Side-chain changes in a minibinder against a TUDOR domain protein

A lysine on a target loop was the landmark of this site: in the starting model, the binder surrounded it with acidic and hydrophobic side chains and hydrogen-bonded to its backbone. The target was the hypervirulence associated protein TUDOR domain-containing protein, and the binder a helical design of 94 residues. All structures and binding effects here were computed, and would need confirming by experiment.

Target sequence: MAFSEGTHVTFTNSTGGEEVGVVQSHSGGQYTIQRKNGSTVTVSEGSVKELKVTSGQKDNCPVVGTA

Starting binder: SIDYKLLAELVDFYFVLFRRYVRKRKVRRARRAFRMIIRILRENIKERRFVRLVKRKLRRNRRRLKRLLKKTKSKRLKRYIRRLLRIIKRVLKA

Computed backbone of the complex, before any changes:
């Protein structure tokens, strides 16, 4: 199943480490991913995993608030 | 299961994007990054492990945002920076 643009993912970077990024596109079995440093990388779709961003509980207290 | 170390890295990711978009005067993209930071914090702040990890990122970004605020001329972008600083203050006190 393909991850859409905007999906938060992890991928294996060029040093072998696990790195976070945001999917920009998917084509030909590869994802183009935006990196923190401002560059993009193209990686095999098999090396990309979804990063879940919620624990299933929302902060209902005013510490964070709504933007 | 959620990897809270990577989730804290994602928060830092959006702080870097936010600062970059502020410097480039990209208001809509800065707002989007701002909203993502808030969402991730709000949805995970009750998880003790996440809070411990994200506080370290928040302290570093607090200093960077204070410096950025001094250099930012747009009133709208300044407002987003100040809102992030207030939220960081609240999370660090909790």
């Amino acid at each position: 199943m393909a991850f859409s643009e905007g999906t938060h993912v992890t991928f294996t970077n060029s040093t072998g480490g696990e790195e976070v990024g945001v999917v920009q596109s998917h084509s030909g079995g590869q994802y183009t991913i935006q990196r923190k440093n401002g560059s993009t990388v193209t990686v095999s779709e098999g090396s990309v995993k979804e990063l879940k961003v919620t624990s299933g509980q929302k902060d209902n207290c005013p510490v964070v608030g709504t933007a | 299961s959620i990897d809270y170390k990577l989730l804290a890295e994602l928060v830092d990711f959006y702080f870097v994007l936010f600062r970059r978009y502020v410097r480039k005067r990209k208001v809509r993209r800065a707002r989007r990054a701002f909203r993502m930071i808030i969402r991730i914090l709000r949805e995970n702040i009750k998880e003790r492990r996440f809070v411990r990890l994200v506080k370290r990122k928040l302290r570093r970004n607090r200093r960077r945002l204070k410096r950025l605020l001094k250099k930012t001329k747009s009133k709208r972008l300044k407002r987003y920076i100040r809102r992030l600083l207030r939220i960081i203050k609240r999370v660090l006190k909790a």

The binder's first helix lay across that lysine, K36, and target H8, V20, V22 and L51, while its second and fourth helices met the target's tail between V63 and A67. Each trial changed the current lead, initially this starting binder, and only changes described as kept were carried forward.

1. I40W replaced a second-helix isoleucine that had no stable contact with the target. The predicted effect on affinity was beneficial, and the change was kept. The tryptophan packed against target H8 and V53, and the binder shifted, bringing its Y14 and Y21 onto target C61 and V63 while giving up contacts with Q34 and T54. The indole probably spanned a gap that isoleucine could not.

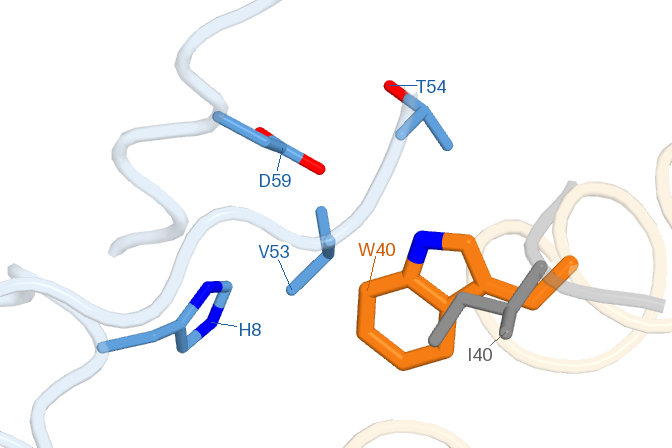
I40W near target H8 and V53, with the old binder laid onto the new pose, the old side chain gray, the new orange and target residues blue. The close-ups each come from a single predicted structure, whose polar contacts are dashed; the text counts only contacts that most of the models share.

2. F13M and L17F changed the first helix, where F13 lay against target V20, G21, V22, R35 and K36, and L17 grazed Q34 and V63. The pair was predicted to leave the interaction much as it was. Methionine retained only V22 and K36, while F17 settled on V63, so a loss and a gain may have cancelled.

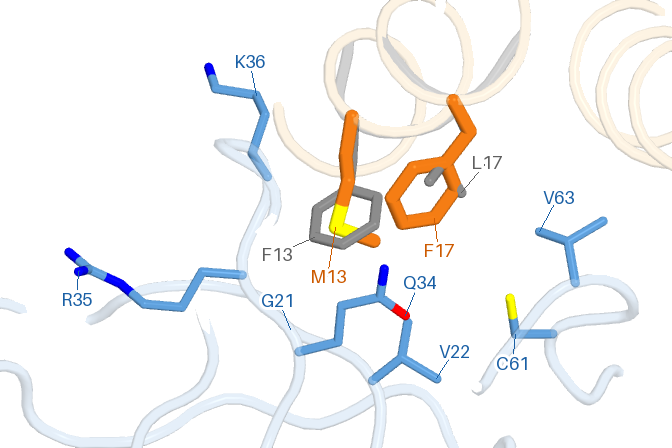
F13M and L17F among target V22, Q34, K36 and V63.

3. W40V put valine where tryptophan had met target H8 and V53. This form was expected to grip the target less tightly. Valine only brushed V53, and binder Y21 lost its hydrogen bond to the target's V63 backbone, again suggesting that position 40 needed reach.

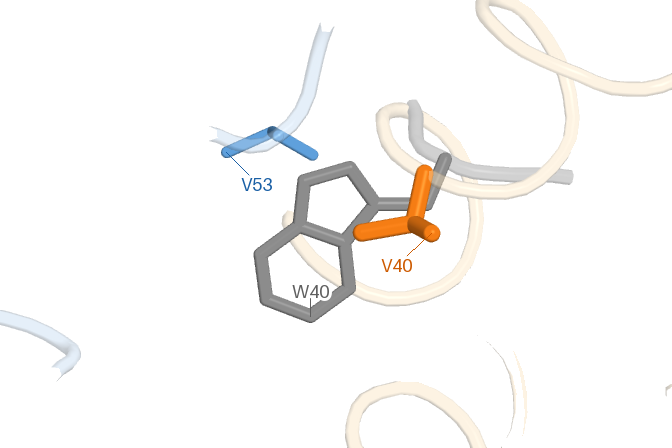
W40V beside target V53, with the old binder laid onto the new pose.

4. L6F and F13Y enlarged two first-helix residues, L6 resting on target T10, E18 and L51, and F13 on V20 to V22, R35 and K36. In the prediction, this form performed far worse than the current lead. No reliable pose emerged, so contacts could not say which change was responsible.

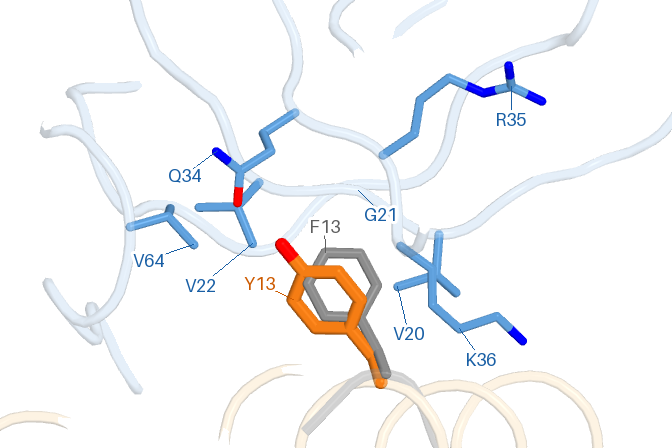
F13Y laid onto the earlier pose, near target V20, V22 and K36.

5. I2F and R32M replaced a loop residue touching target T54 and a second-helix arginine lying on P62 and V63. I read the prediction as a non-event for binding. F2 moved to target V53 and M32 held only P62, apparently an exchange of comparable packing.

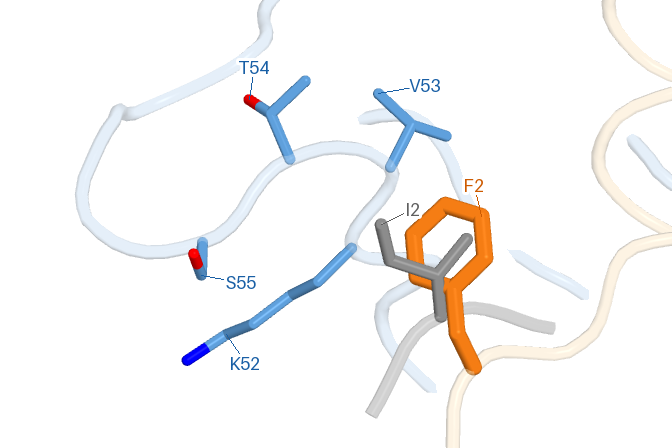
I2F beside target V53 and T54.

6. A33P changed a second-helix alanine with no lasting target contact. The computed effect on affinity was severely detrimental. Proline made no steady contact either, but binder Y21 and R29 lost their hold on target V63 and T66. Lacking an amide hydrogen, proline probably disturbed the helix and its neighbours.

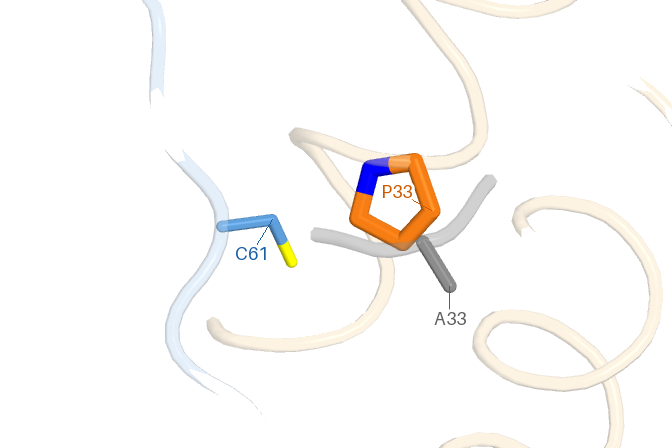
A33P with target C61.

7. D12F and F13W replaced an aspartate salt-bridged to target K36 and the phenylalanine lying between that lysine and V20 to V22. Together they were predicted to weaken the interaction greatly. The binder could not be placed with confidence; losing the charge pair, crowding position 13, or both might explain it.

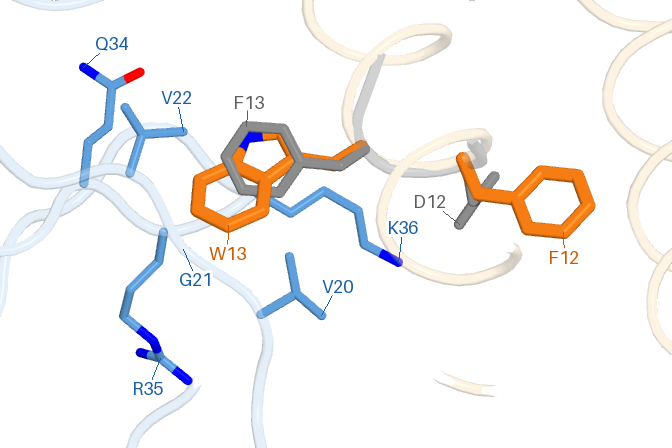
D12F and F13W laid onto the earlier pose, near target V22 and K36.

8. L17N, R39H and E43F came together. L17 had skimmed target Q34 and V63, and in the second helix R39 had bonded to Q57 and D59 while E43 grazed T54. The modelled grip was far looser. In a shifted pose, N17 brushed target K36, H39 met C61 and F43 met Q57, while binder Y14 and Y21 let go of C61 and V63. The new contacts apparently could not repay the losses, though no single change could be blamed.

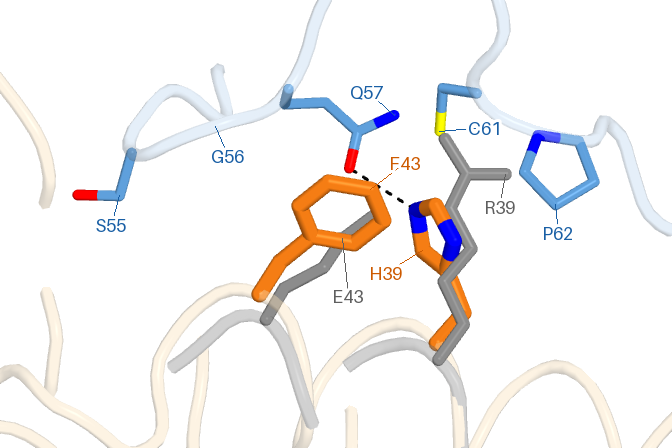
R39H and E43F near target Q57 and C61, with the old binder laid onto the new pose.

9. F13E placed an acid where the ring had covered target V20 to V22, R35 and K36. This form was predicted to perform far worse than the current lead, and gave no trustworthy pose. Despite the basic residues nearby, the spot probably needed a nonpolar group against the valines and the lysine's hydrocarbon stem.

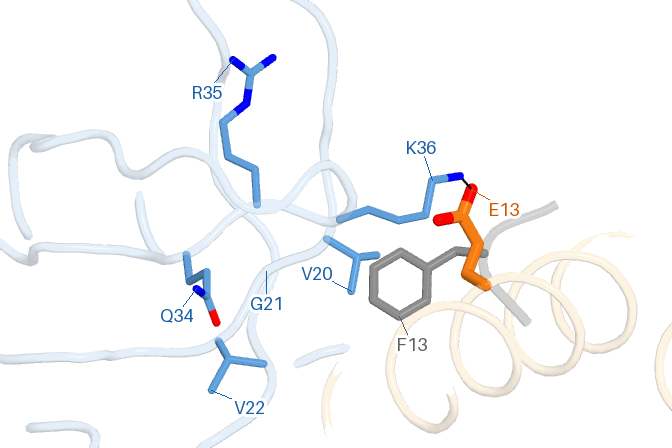
F13E among target V20, V22, R35 and K36.

10. L6F alone replaced the leucine against target T10, E18 and L51. To my eye, this was a large loss for predicted binding. There was no dependable pose, and I suspect the ring was too bulky. This change sufficed to explain trial 4, leaving the effect of F13Y unknown.

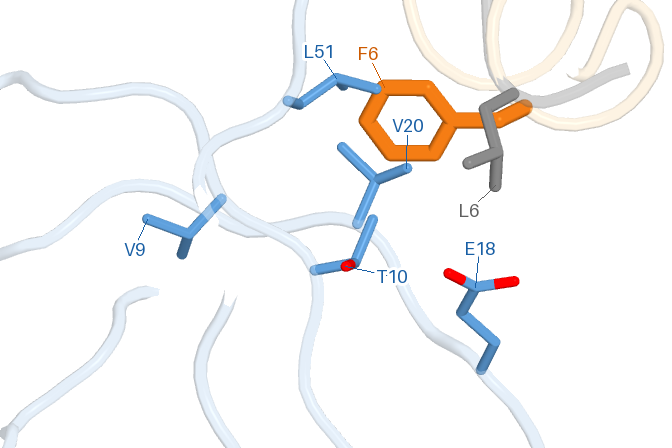
L6F laid onto the earlier pose, near target T10, E18 and L51.

11. L6N and R39H replaced that same leucine and the arginine bonded to target Q57 and D59. No real effect on affinity was expected. N6 packed against target T10, V20 and L51 and hydrogen-bonded to E18, while H39 bonded to S55. Position 6 seemed to tolerate polarity better than bulk.

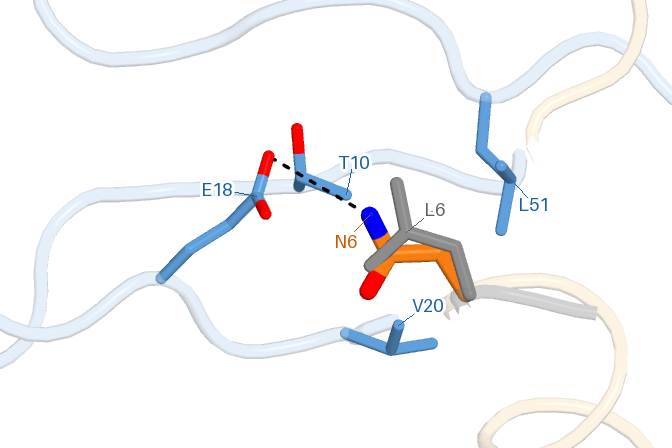
L6N among target T10, E18, V20 and L51.

12. L17W and R49E changed the leucine that skimmed target Q34 and V63 and a third-helix arginine without steady contact. The pair was predicted to strengthen the interaction, and both were kept. W17 packed against target Q34, G38, V63 and V64 and hydrogen-bonded to the R35 backbone, while E49 stayed unengaged. Bridging the lysine's loop and the tail was the likely benefit, although L17W was never tested alone.

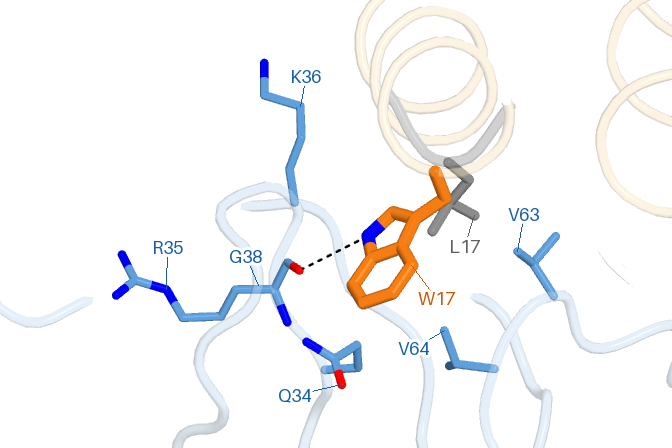
L17W among target Q34, R35, G38, V63 and V64.

13. L6G, F13M and R35K came next. Binder L6 had touched target T10, E18, V20 and L51, F13 had covered G21, V22 and Q34 to K36, and the binder's own R35 had no regular partner. This form was modelled to grip more tightly, and all three changes were kept. G6 made only glancing contact, M13 retained just K36, and K35 remained free. Binder D3, however, gained packing on target L51 and a backbone hydrogen bond with K52, and W17 traded G38 for V22. Smaller side chains may have let the helix settle differently, outweighing lost hydrogen bonds to target T54 and S55.

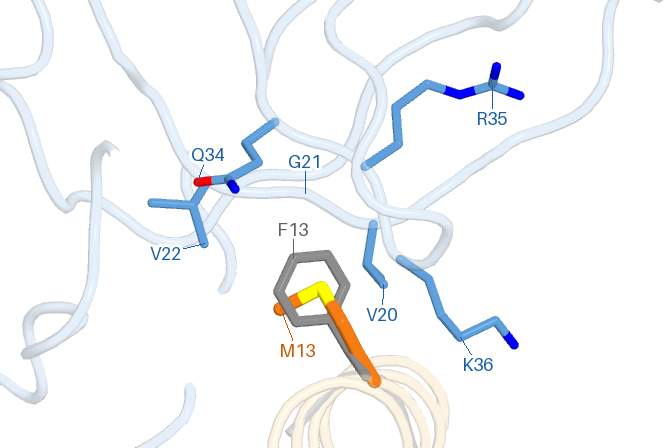
F13M near target V22, Q34 and K36.

14. Y21Q replaced a first-helix tyrosine that lay on target V63, T66 and A67 and bonded to the T66 backbone. By the calculation, this form performed worse than the current lead. Glutamine preserved the hydrogen bond but lost the packing, which suggested that the ring's surface mattered.

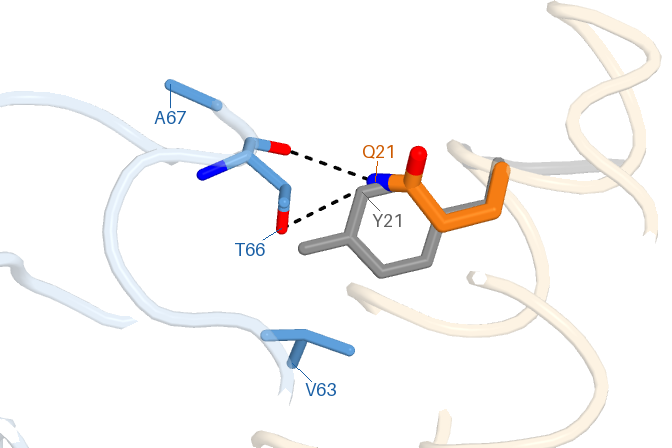
Y21Q beside target V63, T66 and A67.

15. I2H, D3T and M36E altered residues touching, respectively, target V53 and T54, L51 and K52, and D59 and P62. As I saw it, this was a heavy loss for computed binding. The pose moved, all three new residues made only marginal contact, and the backbone bond to K52 disappeared. Repulsion between binder E36 and target D59 may have contributed, as may a loosened N-terminal loop.

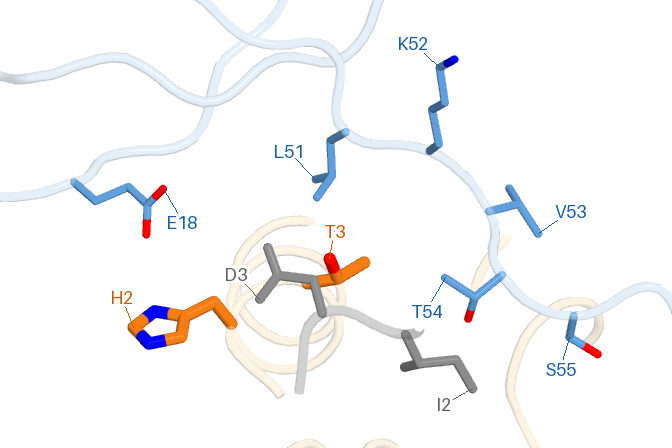
I2H and D3T near target E18, L51, K52 and T54.

16. I2Q, L10N and Y21W replaced the isoleucine on target V53 and T54, a first-helix leucine on H8, V20 and L51, and the tyrosine on the tail. The predicted effect on affinity was strongly detrimental, with no convincing pose. A polar amide in the leucine's largely hydrophobic seat was a plausible cause, but the changes were not separated.

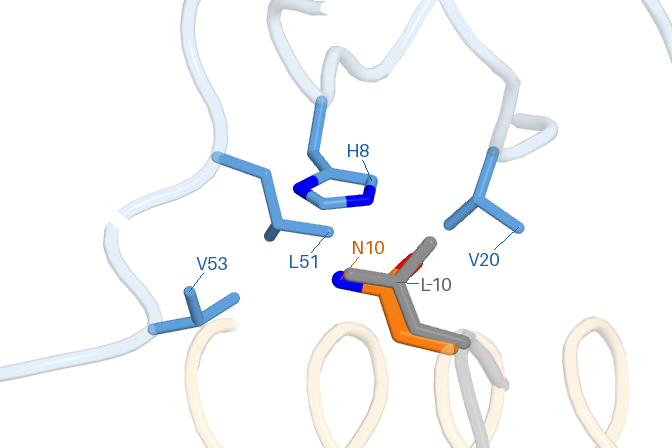
L10N laid onto the earlier pose, near target H8, V20 and L51.

17. W17Y, R29F and W40L were combined. W17 had engaged target V22, Q34, K36 and V63, R29 had lain on V63 and T66, and W40 had met H8 and D59. The set was predicted to weaken the interaction. Y17 hydrogen-bonded to target Q34 and the R35 backbone but left V22, F29 retained the arginine's partners, and L40 scarcely reached V53. Shortening position 40 probably contributed, as in trial 3.

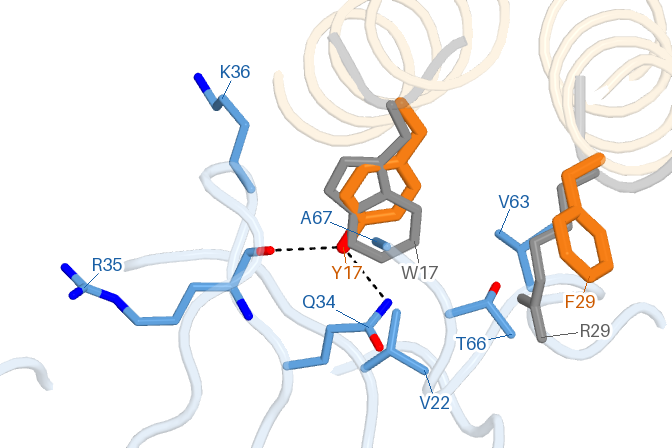
W17Y and R29F near target Q34, K36, V63 and T66.

18. R32W replaced the arginine lying along target P62 and V63. I took the result as a loss for predicted binding. Tryptophan touched only P62, and binder Y14 and M36 both lost that proline, as though the indole had crowded them away.

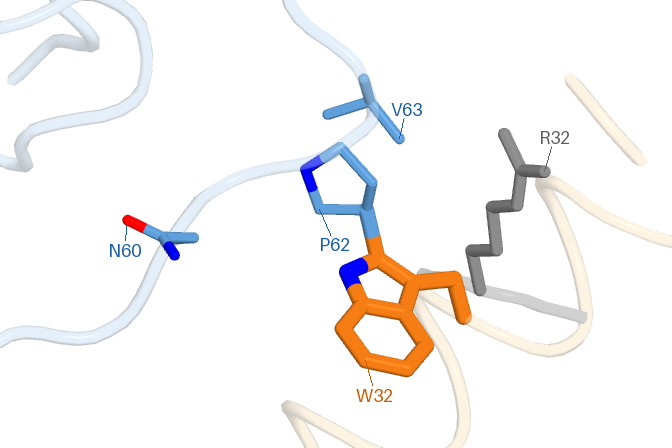
R32W beside target N60, P62 and V63.

The best design came from trial 13 and carried L6G, F13M, L17W, R35K, I40W and R49E. It was predicted to bind far better than the start, with a confidently modelled interface.

Final binder: SIDYKGLAELVDMYFVWFRRYVRKRKVRRARRAFKMIIRWLRENIKEREFVRLVKRKLRRNRRRLKRLLKKTKSKRLKRYIRRLLRIIKRVLKA

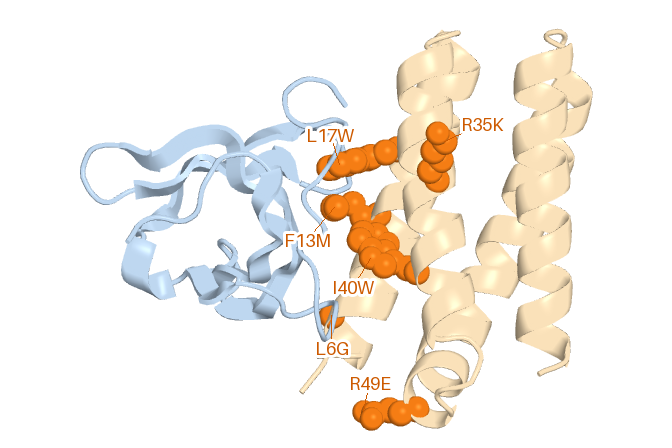
The final complex, with the target pale blue, the binder pale orange and side chains that differ from the start as orange spheres.

The predictions favored large aromatics at three binder positions: tryptophan at 40 against target H8, tyrosine at 21 on the tail, and probably tryptophan at 17 between the K36 loop and V63. Around target K36, the favored design offered an acid at 12, nonpolar side chains at 13 and 16, and an arginine at 20 bonding to the backbone. Phenylalanine or methionine served at 13, and position 6 accepted leucine or something smaller. Binder L10 on the target's hydrophobic patch, M36 beside P62, and the N-terminal loop along L51 to T54 also looked worth preserving, though they were changed only in combinations. The predictions argued against phenylalanine at 6, an acid at 13, loss of the ring at 21, tryptophan at 32, proline at 33 and a short side chain at 40.